Nanobody replacements against an ArsR-family regulator

The target is an ArsR-family transcriptional regulator from Gleimia.

Target sequence: MSDYSIDEFTAVVDLFKALASRKRLEILRILFDSPKCVHEICELVEISQPLASQHLRVLRQAKIIALESRGRENIYSIADEHVRHLVIDAIEHMSE

Starting nanobody, numbered sequentially along the chain: EVQLVESGGGLVQAGGSLRLSCVASGIDLDLHLMAWYRQPPGNERDWVATIFNTNIDYADSVKGRFTVSRDNAKNTLYLQMNSLEPEDTATYYCWDLDDLIWGQGTLVTVSS

This is the structural model for those sequences.
Amino acid sequence: MSDYSIDEFTAVVDLFKALASRKRLEILRILFDSPKCVHEICELVEISQPLASQHLRVLRQAKIIALESRGRENIYSIADEHVRHLVIDAIEHMSE
Amino acid sequence: EVQLVESGGGLVQAGGSLRLSCVASGIDLDLHLMAWYRQPPGNERDWVATIFNTNIDYADSVKGRFTVSRDNAKNTLYLQMNSLEPEDTATYYCWDLDDLIWGQGTLVTVSS
């Protein structure tokens, strides 16, 4: 439950906190190409499934990614196109 | 250098309480995904609780008995453990899941 009268920047700070992690940025980067299951994420980012699941939960709670259960697999995808553009722009800018 | 130092463990009778601390240096705890884990004697590490920003999640086995809190001014993570049972006997660790750093652990022994 939010109290807007406390801090109008609270949601923005929460977004930046969710993005302030090397592992979460690595996860987002591979999801920019296509949706992926947890096993693909673990393989590409080179982390264990318990660790990946914790980082994915942070991104889902921040509504940056979405989870769809498809049969026996959980498929993750980028859910916020504004955040996609923000992160892509930041990565491209810092690599110039 | 990132370091996590747990403290507050000890011997306590069943039904008792303990408060564990994890003092962090080299990071700001409010920016990191942090967890408490425990390793019972002869067993693997089990998840206890996770805290990120304002979100806290607990393992079913400790819900209602354990409470996680964070003091950003002291850069310290706490685990308040109430209604302790012998099954809670373990070495308790804090873990920085962003930097992949574990503390050295603090032993909690719950006697019946």
């Amino acid at each position: 439950m939010s109290d807007y009268s406390i801090d109008e920047f609270t949601a923005v700070v929460d977004l930046f906190k969710a993005l302030a992690s090397r592992k979460r940025l690595e996860i987002l980067r591979i999801l920019f190409d296509s949706p992926k299951c947890v096993h693909e994420i673990c393989e590409l980012v080179e982390i264990s499934q318990p660790l990946a699941s914790q980082h994915l939960r942070v991104l889902r709670q921040a509504k940056i990614i979405a989870l769809e259960s498809r049969g026996r697999e959980n498929i993750y995808s980028i859910a916020d196109e504004h955040v996609r553009h923000l992160v892509i722009d930041a990565i491209e800018h810092m690599s110039e | 250098e990132v370091q996590l130092v747990e403290s507050g463990g000890g011997l306590v009778q069943a039904g008792g309480s303990l408060r564990l601390s994890c003092v962090a240096s080299g990071i700001d705890l409010d920016l990191h995904l942090m967890a408490w884990y425990r390793q019972p004697p002869g067993n693997e590490r089990d998840w206890v609780a996770t805290i990120f920003n304002t979100n806290i999640d607990y393992a079913d086995s400790v819900k209602g008995r354990f409470t996680v809190s964070r003091d950003n001014a002291k850069n310290t993570l706490y685990l308040q453990m109430n209604s302790l049972e012998p099954e809670d006997t373990a070495t308790y660790y804090c873990w920085d899941l962003d930097d992949l750093i574990w503390g050295q652990g603090t032993l909690v022994t719950v006697s019946s």

All structures and binding outcomes here are computational estimates, and none has been measured.

1. Q: Would T50W + N53R + D57S be expected to mature affinity? A: No, predicted affinity erodes sharply. These CDR2 replacements remove T50's hydrogen bond to target Q54, N53's hydrogen bonds to target D14 and K17, and D57's salt bridge with target R57. The mutant has no reliable pose, and no single replacement can be blamed.

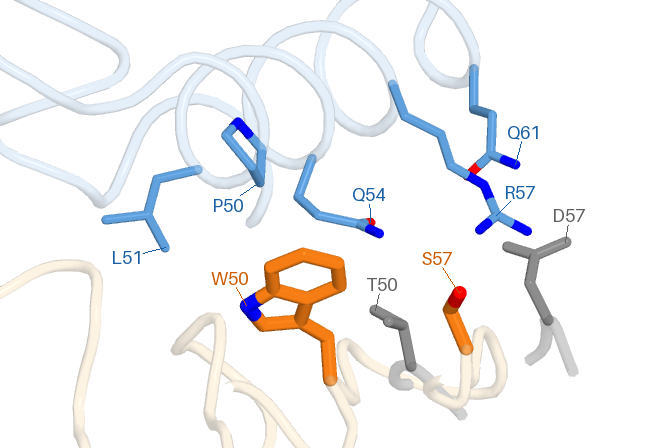
T50W and D57S near target Q54, R57 and Q61, with old side chains gray, new ones orange and target residues blue. Each close-up shows one of several predicted models, with close polar atoms joined by dashes; a bond that most other predictions lack is treated as absent in the text.

2. Q: Does F52L + D57N + D98E make the binder bind better? A: Yes, predicted binding goes up, and all three are kept. Binder L52 touches only target V58, where phenylalanine also reaches K17, A18 and R24. Binder N57 still lies against target R57, trading the salt bridge for a hydrogen bond to Q61, while binder E98 preserves the bonds to target S21 and R24. Binder W47 and N53 gain packing against target R57 and K17, respectively. The credit belongs to the set.

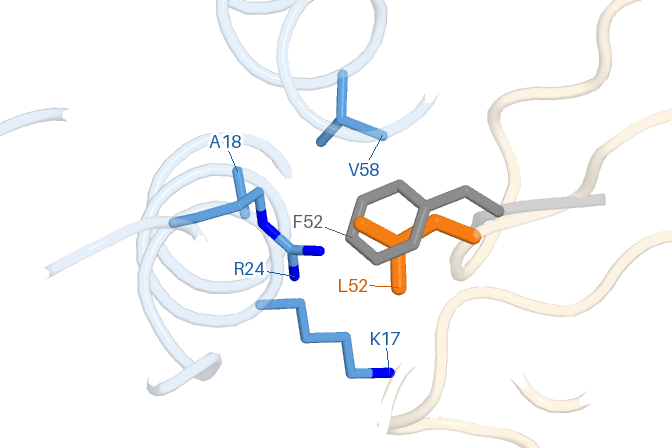
F52L beside target K17, A18, R24 and V58.

3. Q: Relative to the best design so far, is the L33T mutant a tighter or looser binder? A: Much looser, by prediction. Binder L33, in CDR1, nestles against target Q54, H55 and V58. Threonine is shorter and more polar, so it probably covers this helical surface poorly, though the mutant cannot be placed with confidence.

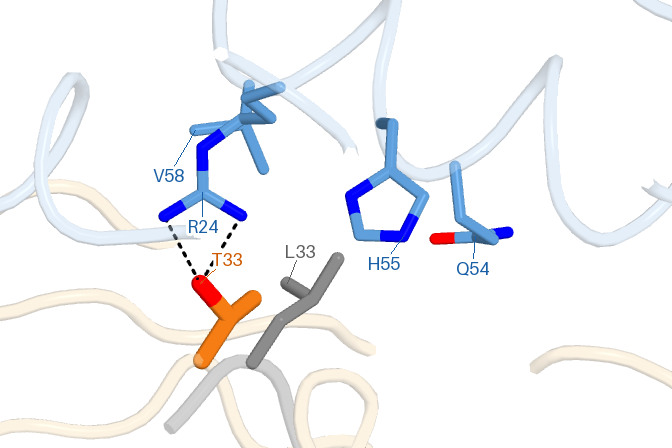
L33T near target R24, Q54, H55 and V58.

4. Q: Would the binder bind better or worse after L100D? A: Better, the model suggests, and D100 is carried forward. Both side chains at this CDR3 position touch target L51, and binder W95 now also reaches target P50. The added negative charge may suit a site rich in lysine and arginine, although no new salt bridge appears.

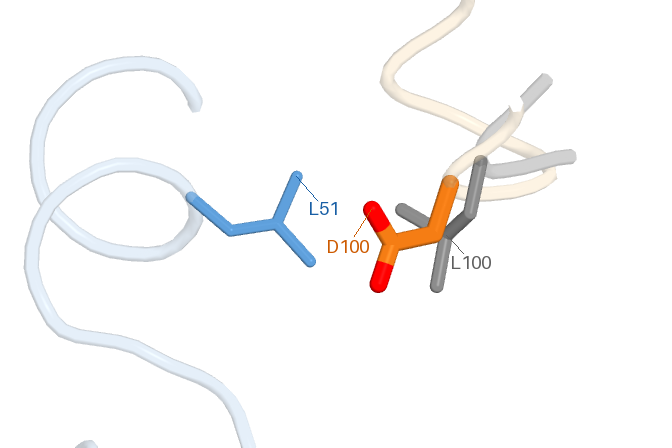
L100D beside target L51.

5. Q: Where does the W95Y mutant stand relative to the best design so far? A: Behind it in predicted binding. Binder W95, in CDR3, covers target P50 and L51, whereas the smaller tyrosine only grazes L51. Hydrogen bonds from binder Y37 and T50 to target Q54 disappear, as does the one from binder L97's backbone to target H55. The large ring may therefore steady the wider interface.

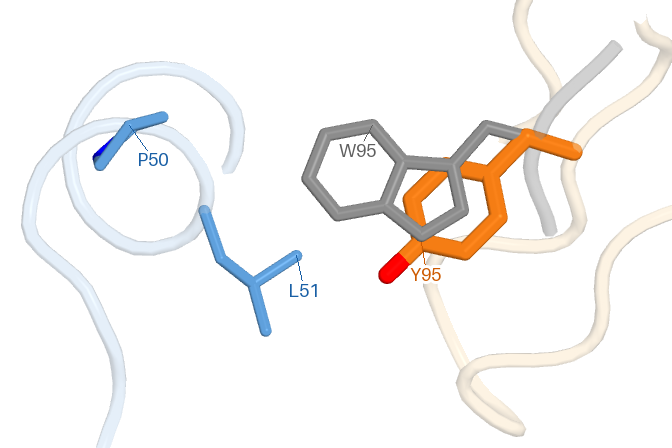
W95Y next to target P50 and L51.

6. Q: Is binding enhanced by L33Q? A: No, it is predicted to be greatly diminished. Binder Q33 still touches target V58 and forms hydrogen bonds to target R24 and the Q54 backbone, but loses leucine's packing against Q54 and H55. The polar bonds apparently cannot make up for the lost hydrophobic fit.

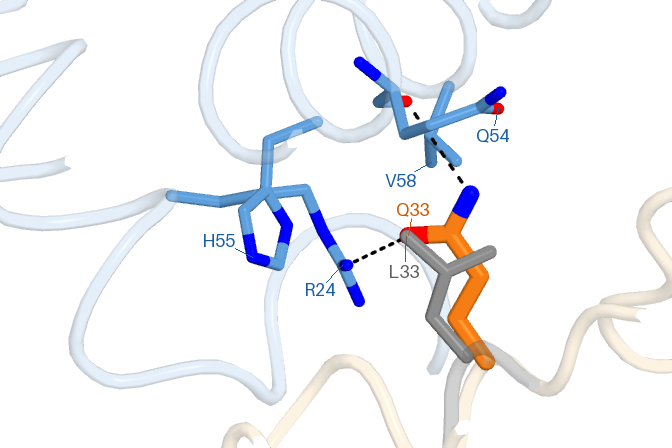
L33Q among target R24, Q54, H55 and V58.

7. Q: Would D30S + N53D count as an affinity-maturing change? A: Yes, computed affinity improves, and both replacements stay. The salt bridge with target K17 passes from binder position 30 in CDR1 to position 53 in CDR2, leaving S30 without a stable contact. Binder D53 still packs against K17, but gives up asparagine's hydrogen bond to target D14 and sits near that like charge. A better-placed salt bridge may outweigh the repulsion, though neither replacement is tested alone.

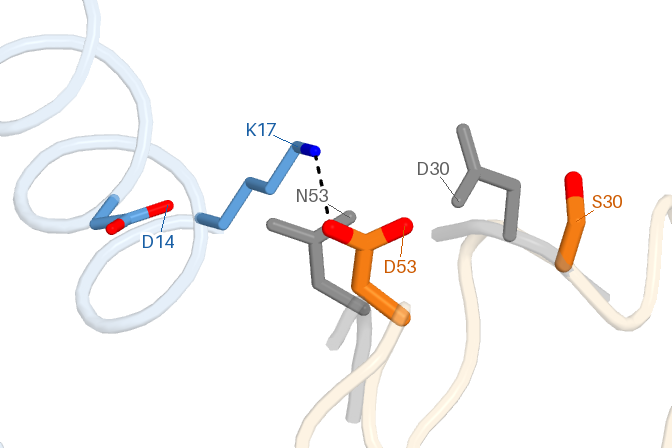
N53D and D30S with target D14 and K17.

8. Q: Does L33A + E98M improve binding? A: No, modelled binding is far worse, with no dependable pose. Alanine removes most of the side chain that meets target Q54, H55 and V58. In CDR3, uncharged methionine cannot reproduce binder E98's salt bridge with target R24. Either loss could matter.

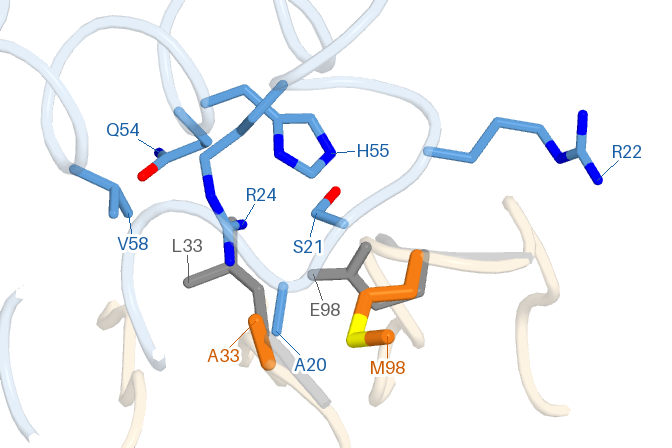
E98M and L33A laid onto the earlier design's pose, near target S21, R24, Q54, H55 and V58.

9. Q: Is the L33F + N57D + L97D mutant tighter or looser than the best design so far? A: It is predicted to be far looser. Binder L97, in CDR3, rests against target L51 and Q54, where a charged aspartate may be costly to bury. The other replacements add bulk at binder position 33 and restore a charge at 57. The pose is too uncertain to show what each does.

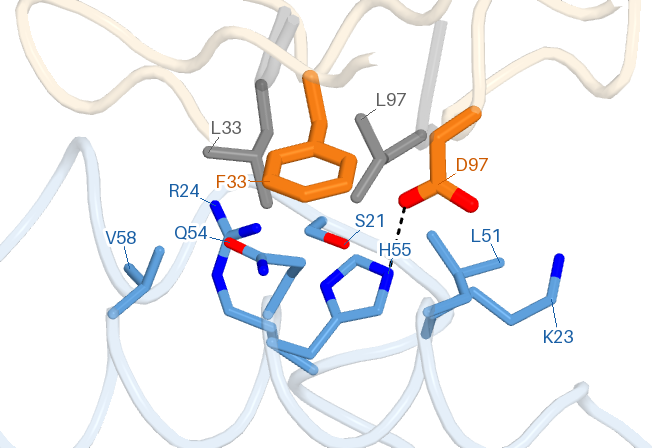
L33F and L97D near target L51, Q54, H55 and V58.

10. Q: Would binding be better or worse after D53N + N55V + L97R? A: Much worse, according to the model, which finds no convincing pose. Asparagine forfeits the salt bridge with target K17, and valine's side chain cannot keep binder N55's hydrogen bond to target Q61. Arginine would also bring a charge beside nonpolar target L51. All three may contribute.

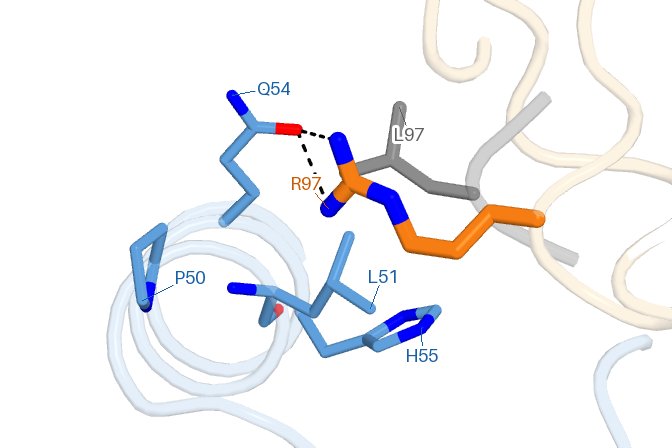
L97R near target P50, L51, Q54 and H55.

11. Q: Where does L52E + L97I stand against the best design so far? A: Far behind in computed binding. Glutamate puts a charge where binder L52 meets hydrophobic target V58. Isoleucine branches closer to the backbone than leucine and may fit target L51 and Q54 less well. Without a trustworthy pose, both explanations remain tentative.

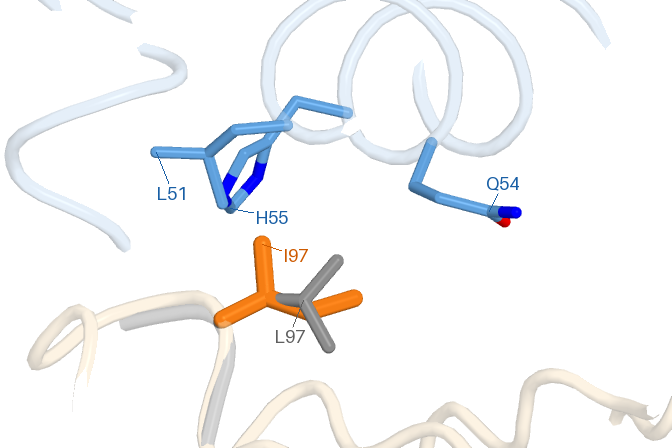
L97I laid onto the earlier design's pose, beside target L51, Q54 and H55.

12. Q: Does L52W + W95M + L97A enhance binding? A: No, predicted binding falls steeply. Binder W52 reaches target K17 and R24 as well as V58, and binder M95 still touches target P50 and L51. Binder A97 keeps its contacts with target Q54 and H55 but loses L51. Elsewhere, binder A35 and Y37 gain contacts, while W47 parts from target Q54 and N55 loses its bond to target Q61. The new contacts apparently do not compensate.

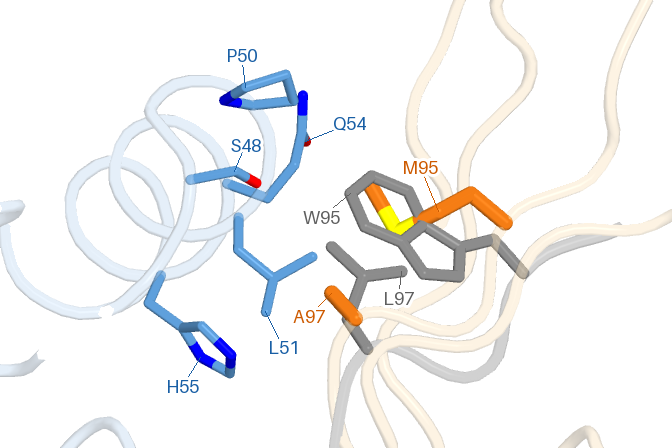
L97A and W95M near target P50, L51, Q54 and H55.

13. Q: Would L52F + N57S + E98S be considered affinity-maturing? A: No, expected affinity drops heavily. Binder F52 regains target K17, A18 and R24, but the serines seem too short for their sites. Binder S57 only brushes target R57 and Q61, and binder S98 loses the bonds to target S21 and R24. Binder W47's packing against target Q54 and N55's bond to target Q61 also go.

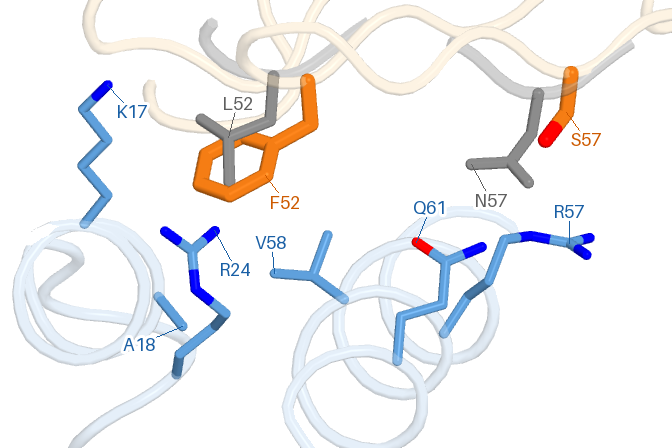
L52F and N57S with target K17, A18, R24, R57, V58 and Q61.

14. Q: Does L52F + N57D + E98D help the binder hold the target? A: No, restoring these starting residues worsens predicted binding. Binder F52 packs broadly, D98 keeps the bonds to target S21 and R24, and D57 still bonds to target Q61. However, packing against target R57 is lost, as are the contacts of binder Y37 and W47 with target Q54. The setback is smaller than in mutant 13, suggesting that aspartates at binder positions 57 and 98, as a pair, serve better than serines.

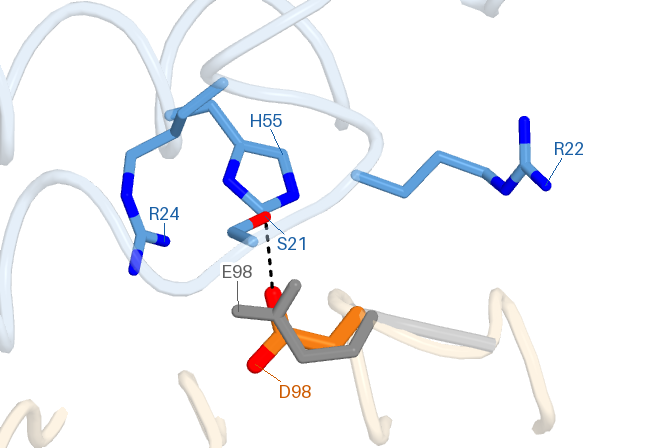
E98D beside target S21, R22, R24 and H55.

15. Q: Compared with the best design so far, does L33F + T50I bind more tightly or more loosely? A: Far more loosely in the prediction, with no settled pose. Isoleucine lacks the hydroxyl that lets binder T50 hydrogen-bond to target Q54. Both replacements also add bulk around Q54 and may crowd it.

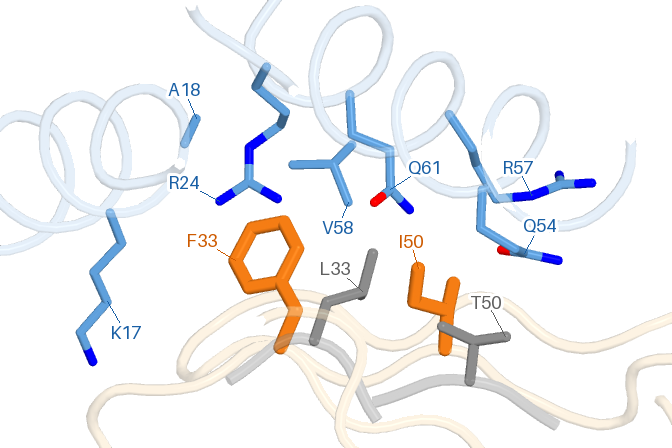
L33F and T50I near target R24, Q54, R57 and V58.

16. Q: Would the binder fare better or worse after L33K + N55L + W95F? A: Far worse in modelled binding. Lysine brings charge to the packing site by target V58, leucine removes the amide that bonds to target Q61, and phenylalanine offers target P50 and L51 a smaller ring. These are plausible costs, but no reliable pose confirms them.

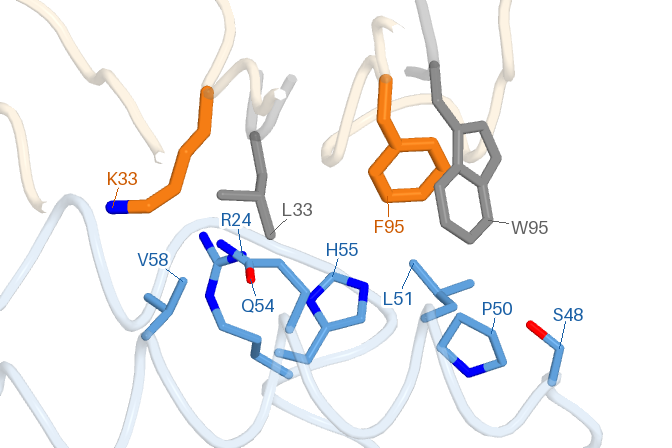
L33K and W95F with target P50, L51, Q54, H55 and V58.

17. Q: Where does L33S + T50N + L97M stand relative to the best design so far? A: Far behind in predicted binding. All three original binder residues pack against target Q54, so changing them together may dismantle its surroundings. The small, polar serine recalls L33T, but its share is not isolated and the pose is uncertain.

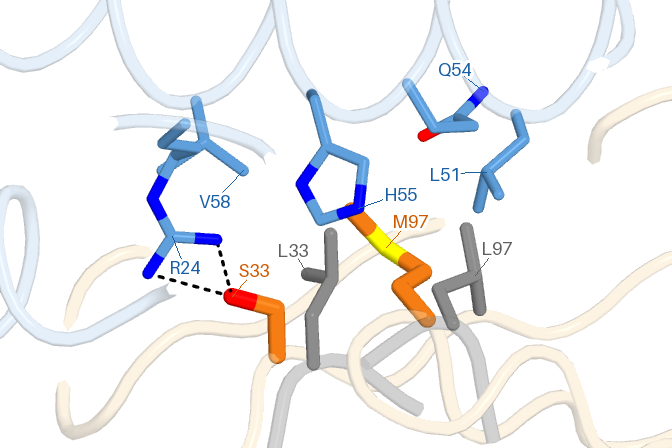
L97M and L33S near target L51, Q54, H55 and V58.

The overall best is mutant 7, which carries D30S + F52L + N53D + D57N + D98E + L100D. It has a confidently modelled interface and is predicted to bind far better than the start.

Final sequence: EVQLVESGGGLVQAGGSLRLSCVASGIDLSLHLMAWYRQPPGNERDWVATILDTNINYADSVKGRFTVSRDNAKNTLYLQMNSLEPEDTATYYCWDLEDDIWGQGTLVTVSS

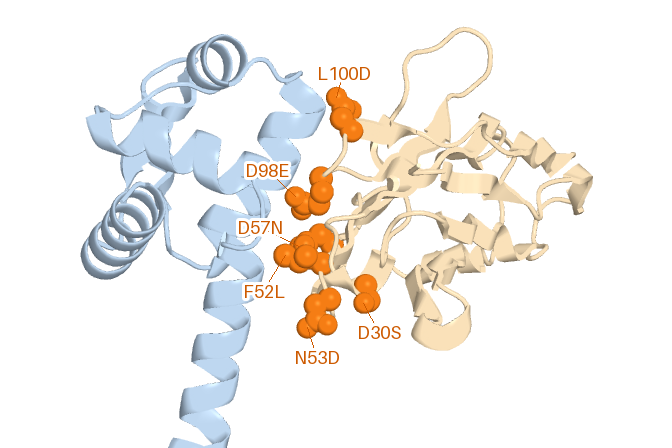
The final complex, with the target pale blue, the binder pale orange and side chains that differ from the start as orange spheres.

The predictions favor a hydrophobic core against the target helix spanning P50 to V58. Single replacements support leucine at binder position 33 and tryptophan at 95. Leucine also appears suitable at 52 and 97, though these change only in combinations. Binder T50 and framework Y37 supply hydroxyls to target Q54, while framework W47 packs against target Q54 and R57.

Around that core, the favored binder has acids at 53 and 98 facing target K17 and R24, aspartate at 100, and asparagines at 55 and 57 bonding to target Q61. The predictions argue against a polar residue at binder position 33 or a smaller ring at 95. Less certainly, they disfavor bulk at 50, charge or a shortened side chain at 97, and loss of the acid at 98.